The binder, a nanobody, covers a helical face of a DinB-like domain-containing protein from Flavobacteriales, together with the loops beside it. This surface mixes small alanines, larger nonpolar side chains and exposed backbone with several charged groups.

Target sequence: MKYLLTLFLFMSTLFISAQDTVVQTSVNGLLSHNLNQISSLANAFTEEQYDWRPAEGVRSVGEVILHTAAANYFLVSKLGFPIPADVDMAGMEKIKGKQQILEALNKSFAYAIEKIGETKSDDFSKEIDLGFNKLTTVATMMVVLEHTGEHKGQLIAYARANGIKPSWSN

Starting binder sequence: QVQLQESGGGLVQPGGSLRLSCAASGSFSSNSSVGWYRQVPGKERELVATITDNGVTSFADSARGRFTISRGNAKNTVYLQMNNLKPEDTAVYYCWSLRIFDSPEATWGQGTQVTVSS

Predicted starting complex, target first:
């Protein structure tokens, strides 16, 4: 009796905790997938190709990657998590060098994944004003995913334009 | 697109305080990152503090605990309260705004000089 009740309470707690975090873990799983694919594309471009752009006035390869990184910090800050002290938002898209850009990308995703995991389910219905729309906290988390997917698609197109086949594509 | 103008700089003794103001020509957007950078001659600009429209603040390590950042009620003003100023805080202070989803280019004010010297 005592051990069955203790086991039941333990199992009930685990079930509730798993349900409370399923959105966060699902978003983070897909964010990790997007990072893997964006990183694969980012590594496939040469140092010189990082400055390639499809047209004047359009972001280059490097600028798209850095914009994605900067947007992660901004969106996560709207969730209530400060931008790290060593992140220069104003200078983000002006970072040069393939290795420096890859470091910025990885740091940004690592921070976003961490802070999405720290977002409480009790806060999901709270409204956040993103300027272009007013969304719930949970929808704002989904905008991080959507936005990284948007720029992954942009980088796929840039890769194809430069004769680079994405590693997962046939 | 807003224009930014800083004020409140000047000469102050070590340990003193200054309050910088940034006035925008219109309201800051909710999708804007807004704050303060500073530049010592011959060095790159560096972050001092940022604030979002929902009140989330960020600070450089050199500013943490000594500086505070706030927004004015009318959504067109940002303040930097600088306390316990040190000679290494001597710089030109720039108000800054970026509409992250609208433009790759930040908007900068013209700067206000802060000098901490005896």
């Amino acid at each position: 009796m005592k051990y069955l009740l203790t086991l039941f309470l333990f199992m009930s707690t685990l079930f509730i905790s798993a349900q409370d975090t399923v959105v966060q873990t699902s978003v983070n799983g897909l964010l990790s997938h997007n990072l893997n694919q964006i990183s694969s594309l980012a590594n496939a471009f040469t140092e010189e190709q990082y400055d390639w752009r499809p047209a004047e006035g359009v972001r280059s390869v490097g600028e798209v990657i850095l914009h994605t990184a900067a947007a992660n910090y901004f969106l996560v800050s709207k969730l209530g998590f400060p931008i790290p002290a060593d992140v220069d938002m104003a200078g983000m898209e002006k970072i040069k060098g393939k290795q420096q850009i890859l470091e910025a990308l990885n740091k940004s995703f690592a921070y976003a994944i961490e802070k999405i995991g720290e977002t409480k389910s009790d806060d999901f219905s709270k409204e956040i004003d993103l300027g272009f729309n007013k969304l719930t906290t949970v929808a704002t988390m989904m905008v991080v995913l959507e936005h990284t997917g948007e720029h992954k698609g942009q980088l796929i197109a840039y890769a194809r334009a430069n004769g680079i086949k994405p590693s997962w594509s046939n | 697109q807003v224009q930014l103008q800083e004020s409140g700089g000047g000469l102050v003794q070590p340990g003193g305080s200054l309050r910088l103001s940034c006035a925008a020509s219109g309201s800051f957007s909710s999708n804007s990152s807004v704050g303060w950078y500073r530049q010592v001659p011959g060095k790159e600009r560096e972050l001092v503090a940022t604030i979002t429209d929902n009140g989330v603040t960020s600070f450089a390590d050199s500013a943490r605990g000594r500086f505070t950042i706030s927004r004015g009620n009318a959504k067109n003003t940002v303040y930097l309260q600088m306390n316990n100023l040190k000679p290494e805080d001597t710089a030109v202070y720039y108000c800054w705004s970026l509409r992250i989803f609208d433009s790759p280019e930040a908007t900068w004010g013209q700067g206000t000089q802060v000098t901490v010297s005896s």

Numbering runs sequentially along each chain and follows no antibody scheme. All structures here are models, and every outcome is predicted from them, not measured. Each trial alters the best design so far, called the parent, and is compared with it.

## Trial 1: positions 58 and 101

Ser58Gly with Phe101Gln is expected to hurt. In the parent, binder Ser58 hydrogen-bonds to the backbone of target Ile83, while the Phe101 ring in CDR3 lies among target Ala71, Phe74, Leu75, Phe132 and His147. The variant cannot be placed reliably, so its contacts are unknown. Polar glutamine probably suits that largely nonpolar patch poorly, but the glycine may also contribute.

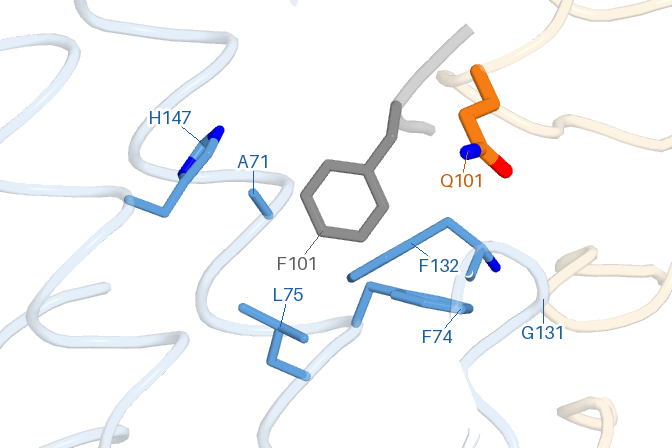
Phe101Gln, with the variant laid onto the parent's pose, shows the old side chain in gray, the new in orange and target residues, including Phe74, Leu75 and Phe132, in blue. The close-ups each come from a single predicted structure, whose polar contacts are dashed; a bond that most other predictions lack is treated as absent in the text.

## Trial 2: positions 30 and 31

With Ser30Ile and Asn31Tyr, predicted binding is weaker. These CDR1 replacements remove the Ser30 hydroxyl, which hydrogen-bonds to target Asp129, and enlarge the residue resting on target Phe74. Crowding or the missing bond could be responsible, though the model gives no dependable placement to check either idea.

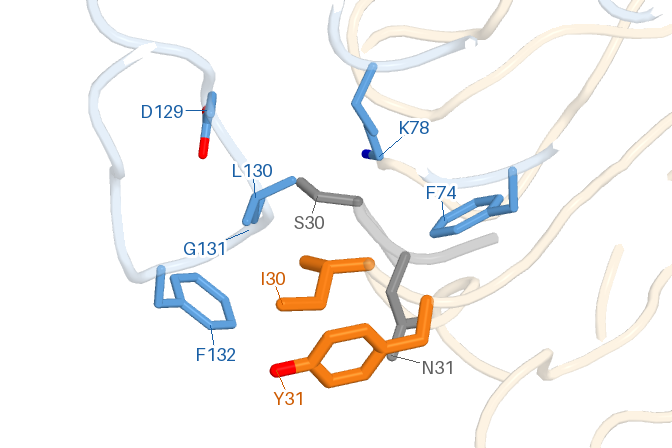
Ser30Ile and Asn31Tyr appear with target Phe74, Lys78 and Asp129.

## Trial 3: positions 33 and 104

For Ser33Gly and Pro104Leu, the predicted effect is negative. Binder Ser33 only grazes target Phe74 and Ile83, as Pro104 does target Arg59 and Glu93. These faint contacts explain little, and the variant's placement is uncertain. Both replacements could loosen the binder's backbone.

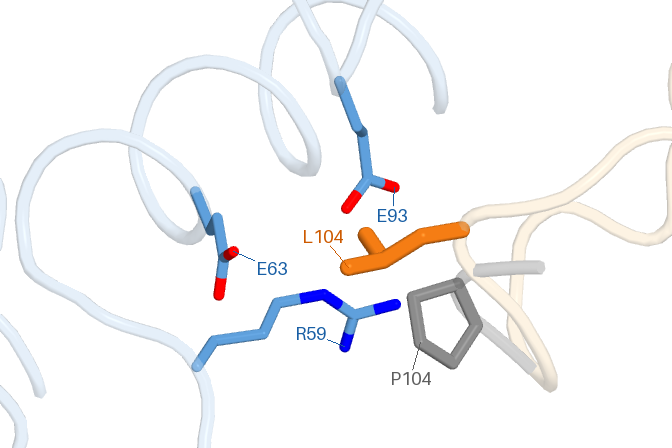
Pro104Leu is shown with target Arg59, Glu63 and Glu93.

## Trial 4: positions 52 and 57

After Thr52Ile and Thr57Val, computed binding goes up sharply, and this variant becomes the parent. Both CDR2 replacements trade a hydroxyl for hydrocarbon. Binder Thr52 rests against target Lys78, whereas Ile52 also reaches Ser77. Binder position 57 remains only just within reach of target Pro82.

Elsewhere, binder Asn54 gains a hydrogen bond to the backbone of target Ser77, and binder Ile100 meets target His67. Isoleucine plausibly suits the long carbon stem of the lysine, but the gain belongs to the pair, since neither is tested alone.

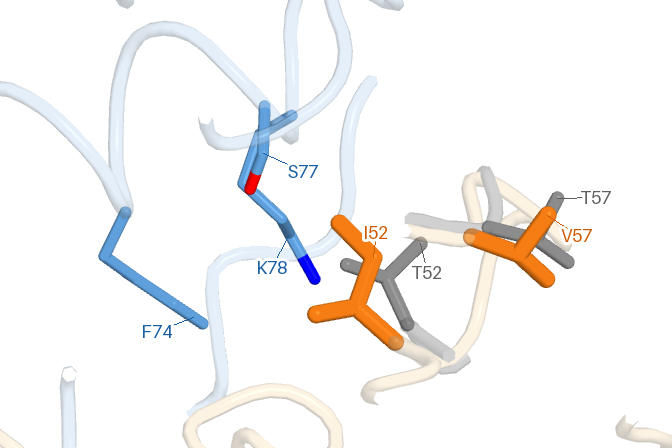
Thr52Ile and Thr57Val appear with target Phe74, Ser77 and Lys78.

## Trial 5: positions 98 and 103

Leu98Lys and Ser103Gln are expected to hurt. In CDR3, Leu98 skims target Met89 and Ala90, while Lys98 forms a salt bridge with target Glu93. Binder position 103 stays marginal to target Arg59. Despite added contacts at binder Tyr37 and Ser58, Ile100 loses target His67 and Ala70, and Phe101 loses target Ala71. The new charge pair apparently cannot pay for the disturbed fit of the loop.

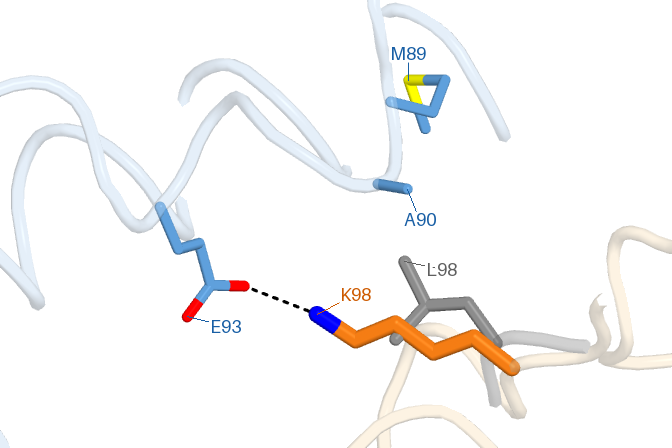
Leu98Lys is shown with target Met89, Ala90 and Glu93.

## Trial 6: position 58

Ser58Thr makes predicted binding stronger and is carried forward. This CDR2 residue keeps its hydrogen bond to the backbone of target Ile83 and now also nestles against Ile83 and Ala85. Threonine is serine plus a methyl group, so it likely adds nonpolar contact without giving up the hydroxyl.

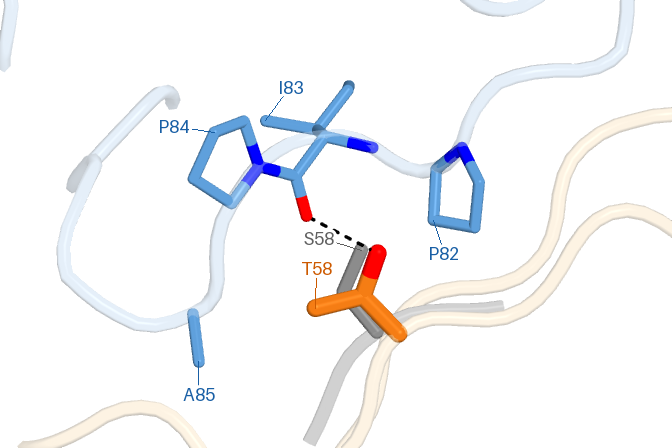
Ser58Thr appears with target Pro82, Ile83, Pro84 and Ala85.

## Trial 7: positions 30 and 54

With Ser30Asp and Asn54His, computed binding goes down steeply. Binder Asp30 keeps the backbone hydrogen bond to target Lys78, but loses serine's bonds to target Asp129 and the Gly131 backbone, and sets a negative charge beside Asp129. Binder His54 has no lasting contact, where asparagine bonded to the backbone of target Ser77. Repulsion and lost bonds probably outweigh the gains elsewhere, including a salt bridge from binder Arg45 to target Asp88.

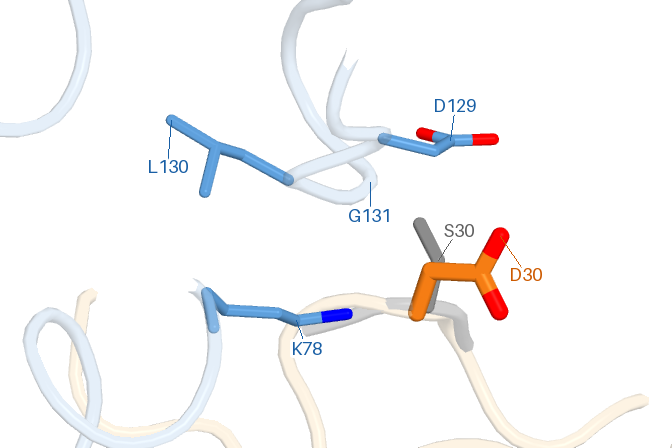
Ser30Asp is shown with target Lys78, Asp129 and Gly131.

## Trial 8: positions 32 and 33

Ser32Asp with Ser33Val is expected to help, and both are kept. In CDR1, Val33 settles against target Phe74 and Ile83, which serine only brushed, while position 32 remains peripheral. Binder Glu105 also fits more closely against target Lys94, though binder Ile100 leaves target His67. Valine filling a nonpolar gap is the simplest reading, but the aspartate may share the credit.

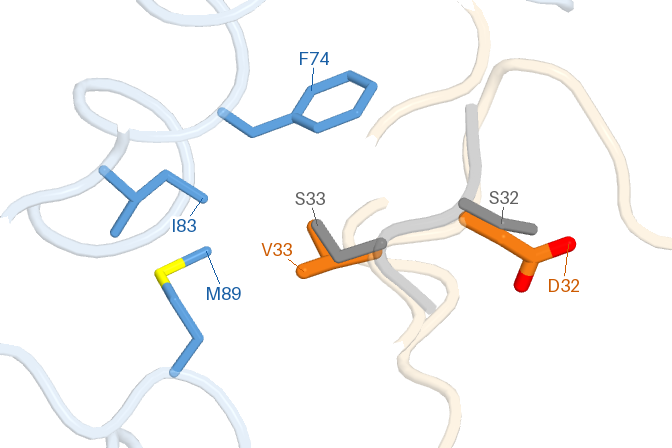
Ser33Val and Ser32Asp appear with target Phe74, Ile83 and Met89.

## Trial 9: position 52

Ile52Leu leaves predicted binding about the same, so isoleucine stays. In this parent's model, binder Ile52 sits only loosely against target Ser77, Lys78 and Ile83. Leucine presses on target Phe74 and Ser77, and binder Ile100 regains target His67. The site seems to accept either shape of hydrocarbon.

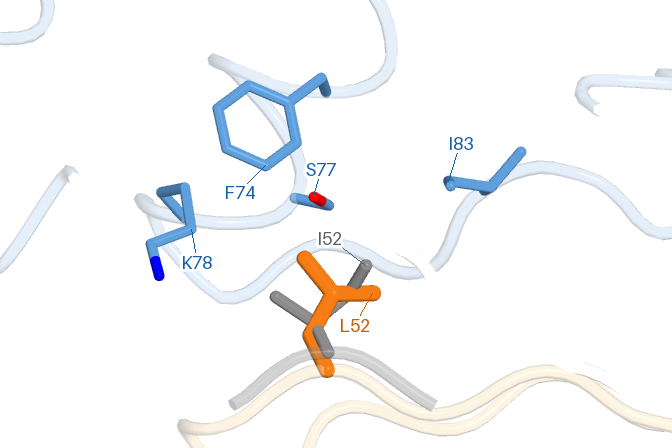
Ile52Leu is shown with target Phe74, Ser77, Lys78 and Ile83.

## Trial 10: position 31

For Asn31Gly, the predicted effect is positive, and the replacement joins the parent. Both residues make only glancing contact with target Phe74, Leu130 and Gly131, so local contacts do not explain the gain. Binder Ile100 recovers target His67, while binder Glu105 fits less closely against target Lys94. Glycine may let CDR1 adopt a less strained backbone shape.

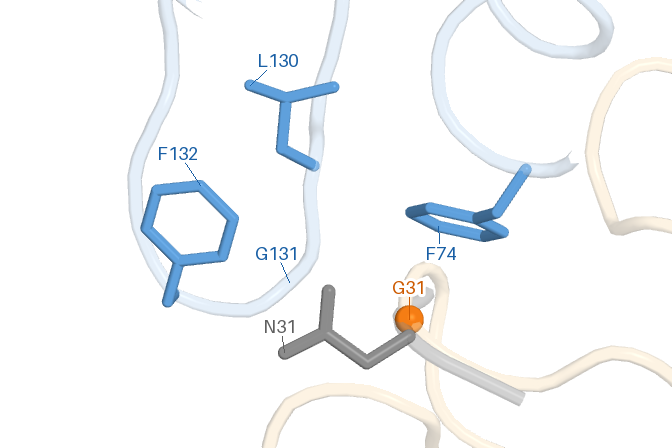
Asn31Gly appears with target Phe74, Leu130 and Gly131.

## Trial 11: positions 52 and 59

Ile52Val and Phe59Leu leave computed binding essentially unchanged, and neither is kept. Binder Val52 holds on to target Lys78 but gives up Ser77, and position 59 hardly reaches target Ala85 either way. Valine thus contacts the same residue as the original threonine, suggesting that nonpolar character matters more here than reach.

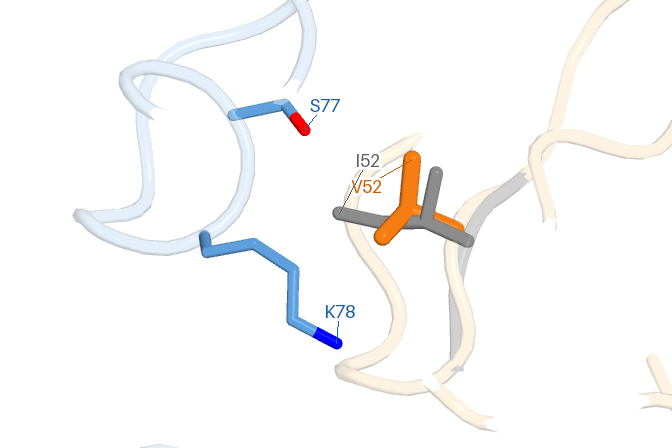
Ile52Val is shown with target Ser77 and Lys78.

## Trial 12: positions 29 and 56

Ser29Asn with Val56His gives weaker predicted binding. Binder position 29 stays at the fringe, near target Gly131. Binder His56 retains valine's contacts with target Gly80 and Pro82 and adds a hydrogen bond to the Gly80 backbone, while framework Leu47 loses target Ala85. The contacts give no clear cause, though partly burying a polar ring could cost more than the bond returns.

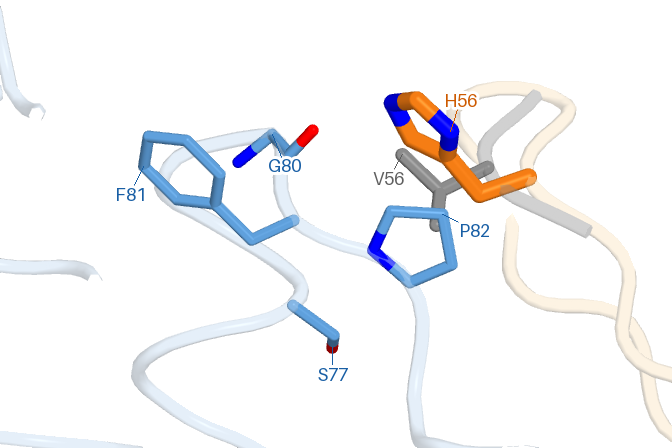
Val56His appears with target Gly80, Phe81 and Pro82.

## Trial 13: positions 52 and 105

Ile52Pro and Glu105Ser are expected to hurt considerably. Binder Pro52 loses target Lys78 and scarcely meets Ser77. In CDR3, Ser105 offers target Lys94 a hydrogen bond in place of a salt bridge. Binder Ser30 also loses its bond to target Gly131, and binder Ile100 its contact with target His67. Proline may distort CDR2, compounding the loss of the charge pair.

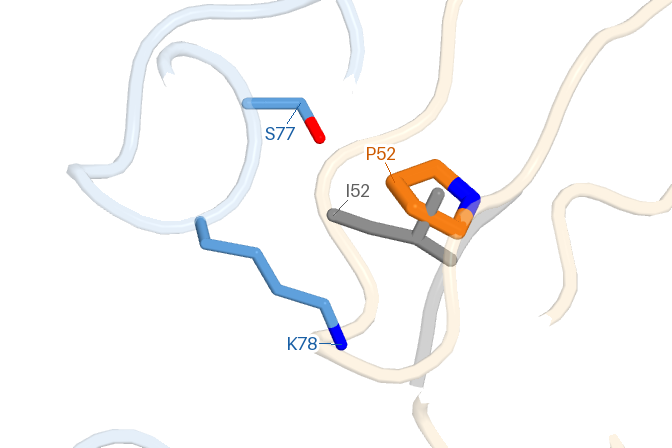
Ile52Pro is shown with target Ser77 and Lys78.

## Trial 14: positions 30 and 101

For Ser30Tyr and Phe101Leu, the predicted effect is strongly negative. Binder Tyr30 finds no stable contact to replace serine's hydrogen bonds. Binder Leu101 keeps only target Phe132 from the patch that phenylalanine covered, and neighbouring contacts shift, with binder Val33 leaving target Phe74. Tyrosine seems too bulky for its site, and leucine too small to stand in for a broad ring.

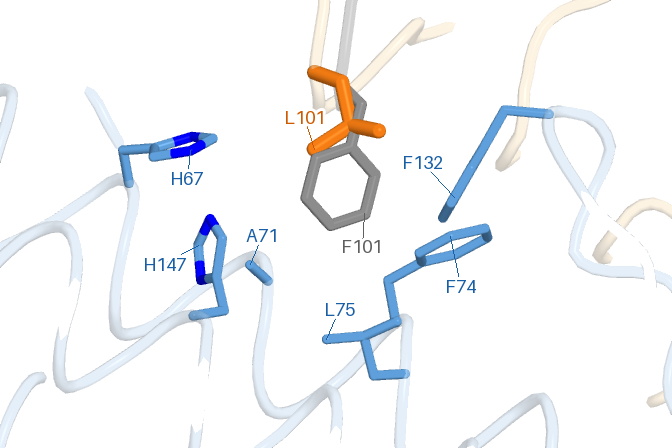
Phe101Leu appears with target Ala71, Phe74, Leu75, Phe132 and His147.

## Trial 15: positions 59 and 100

With Phe59Trp and Ile100Thr, computed binding goes down. Even as tryptophan, binder position 59 merely skirts target Ala85. Binder Thr100 keeps target Ala70 and Ala71 but loses His67 and Phe74. The shorter, more polar side chain in CDR3 is therefore the likelier cause.

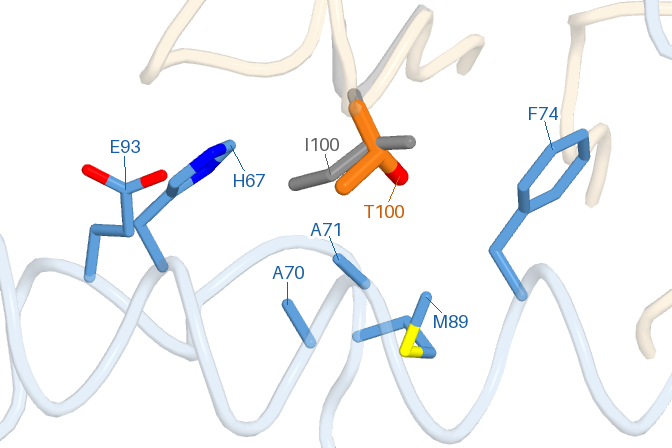
Ile100Thr is shown with target His67, Ala70, Ala71 and Phe74.

## What this target wants

The best design comes from trial 10 and carries Asn31Gly, Ser32Asp, Ser33Val, Thr52Ile, Thr57Val and Ser58Thr. Its predicted binding is far stronger than that of the start, and its interface is modelled with confidence.

Final binder sequence: QVQLQESGGGLVQPGGSLRLSCAASGSFSSGDVVGWYRQVPGKERELVATIIDNGVVTFADSARGRFTISRGNAKNTVYLQMNNLKPEDTAVYYCWSLRIFDSPEATWGQGTQVTVSS

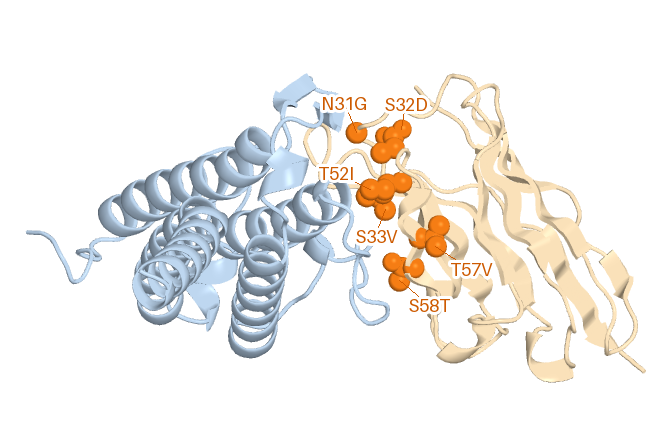
The whole final complex shows the target in pale blue, the binder in pale orange and the side chains that differ from the start as orange spheres.

The predictions favor nonpolar cover for the helix around target Phe74: a broad ring at binder position 101, isoleucine at 100, valine at 33, and isoleucine, leucine or valine at 52. At the edges, they favor small hydrogen-bonding side chains, with binder Ser30 facing target Asp129 and Thr58 facing the backbone of target Ile83, along with glycine at binder position 31.

The best model also retains the Asn54 bond to the target backbone and salt bridges from binder Asp53 and Glu105 to target Lys78 and Lys94, respectively. Binder Tyr37, Trp96 and Trp108 gather around target Ala90, although they, like Asp53, are never varied.

The predictions disfavor bulk or negative charge at binder position 30, proline at 52, and smaller or more polar residues at 100 and 101, though these cautions all rest on paired replacements. They also argue against adding a salt bridge or hydrogen bond at the expense of existing nonpolar contact.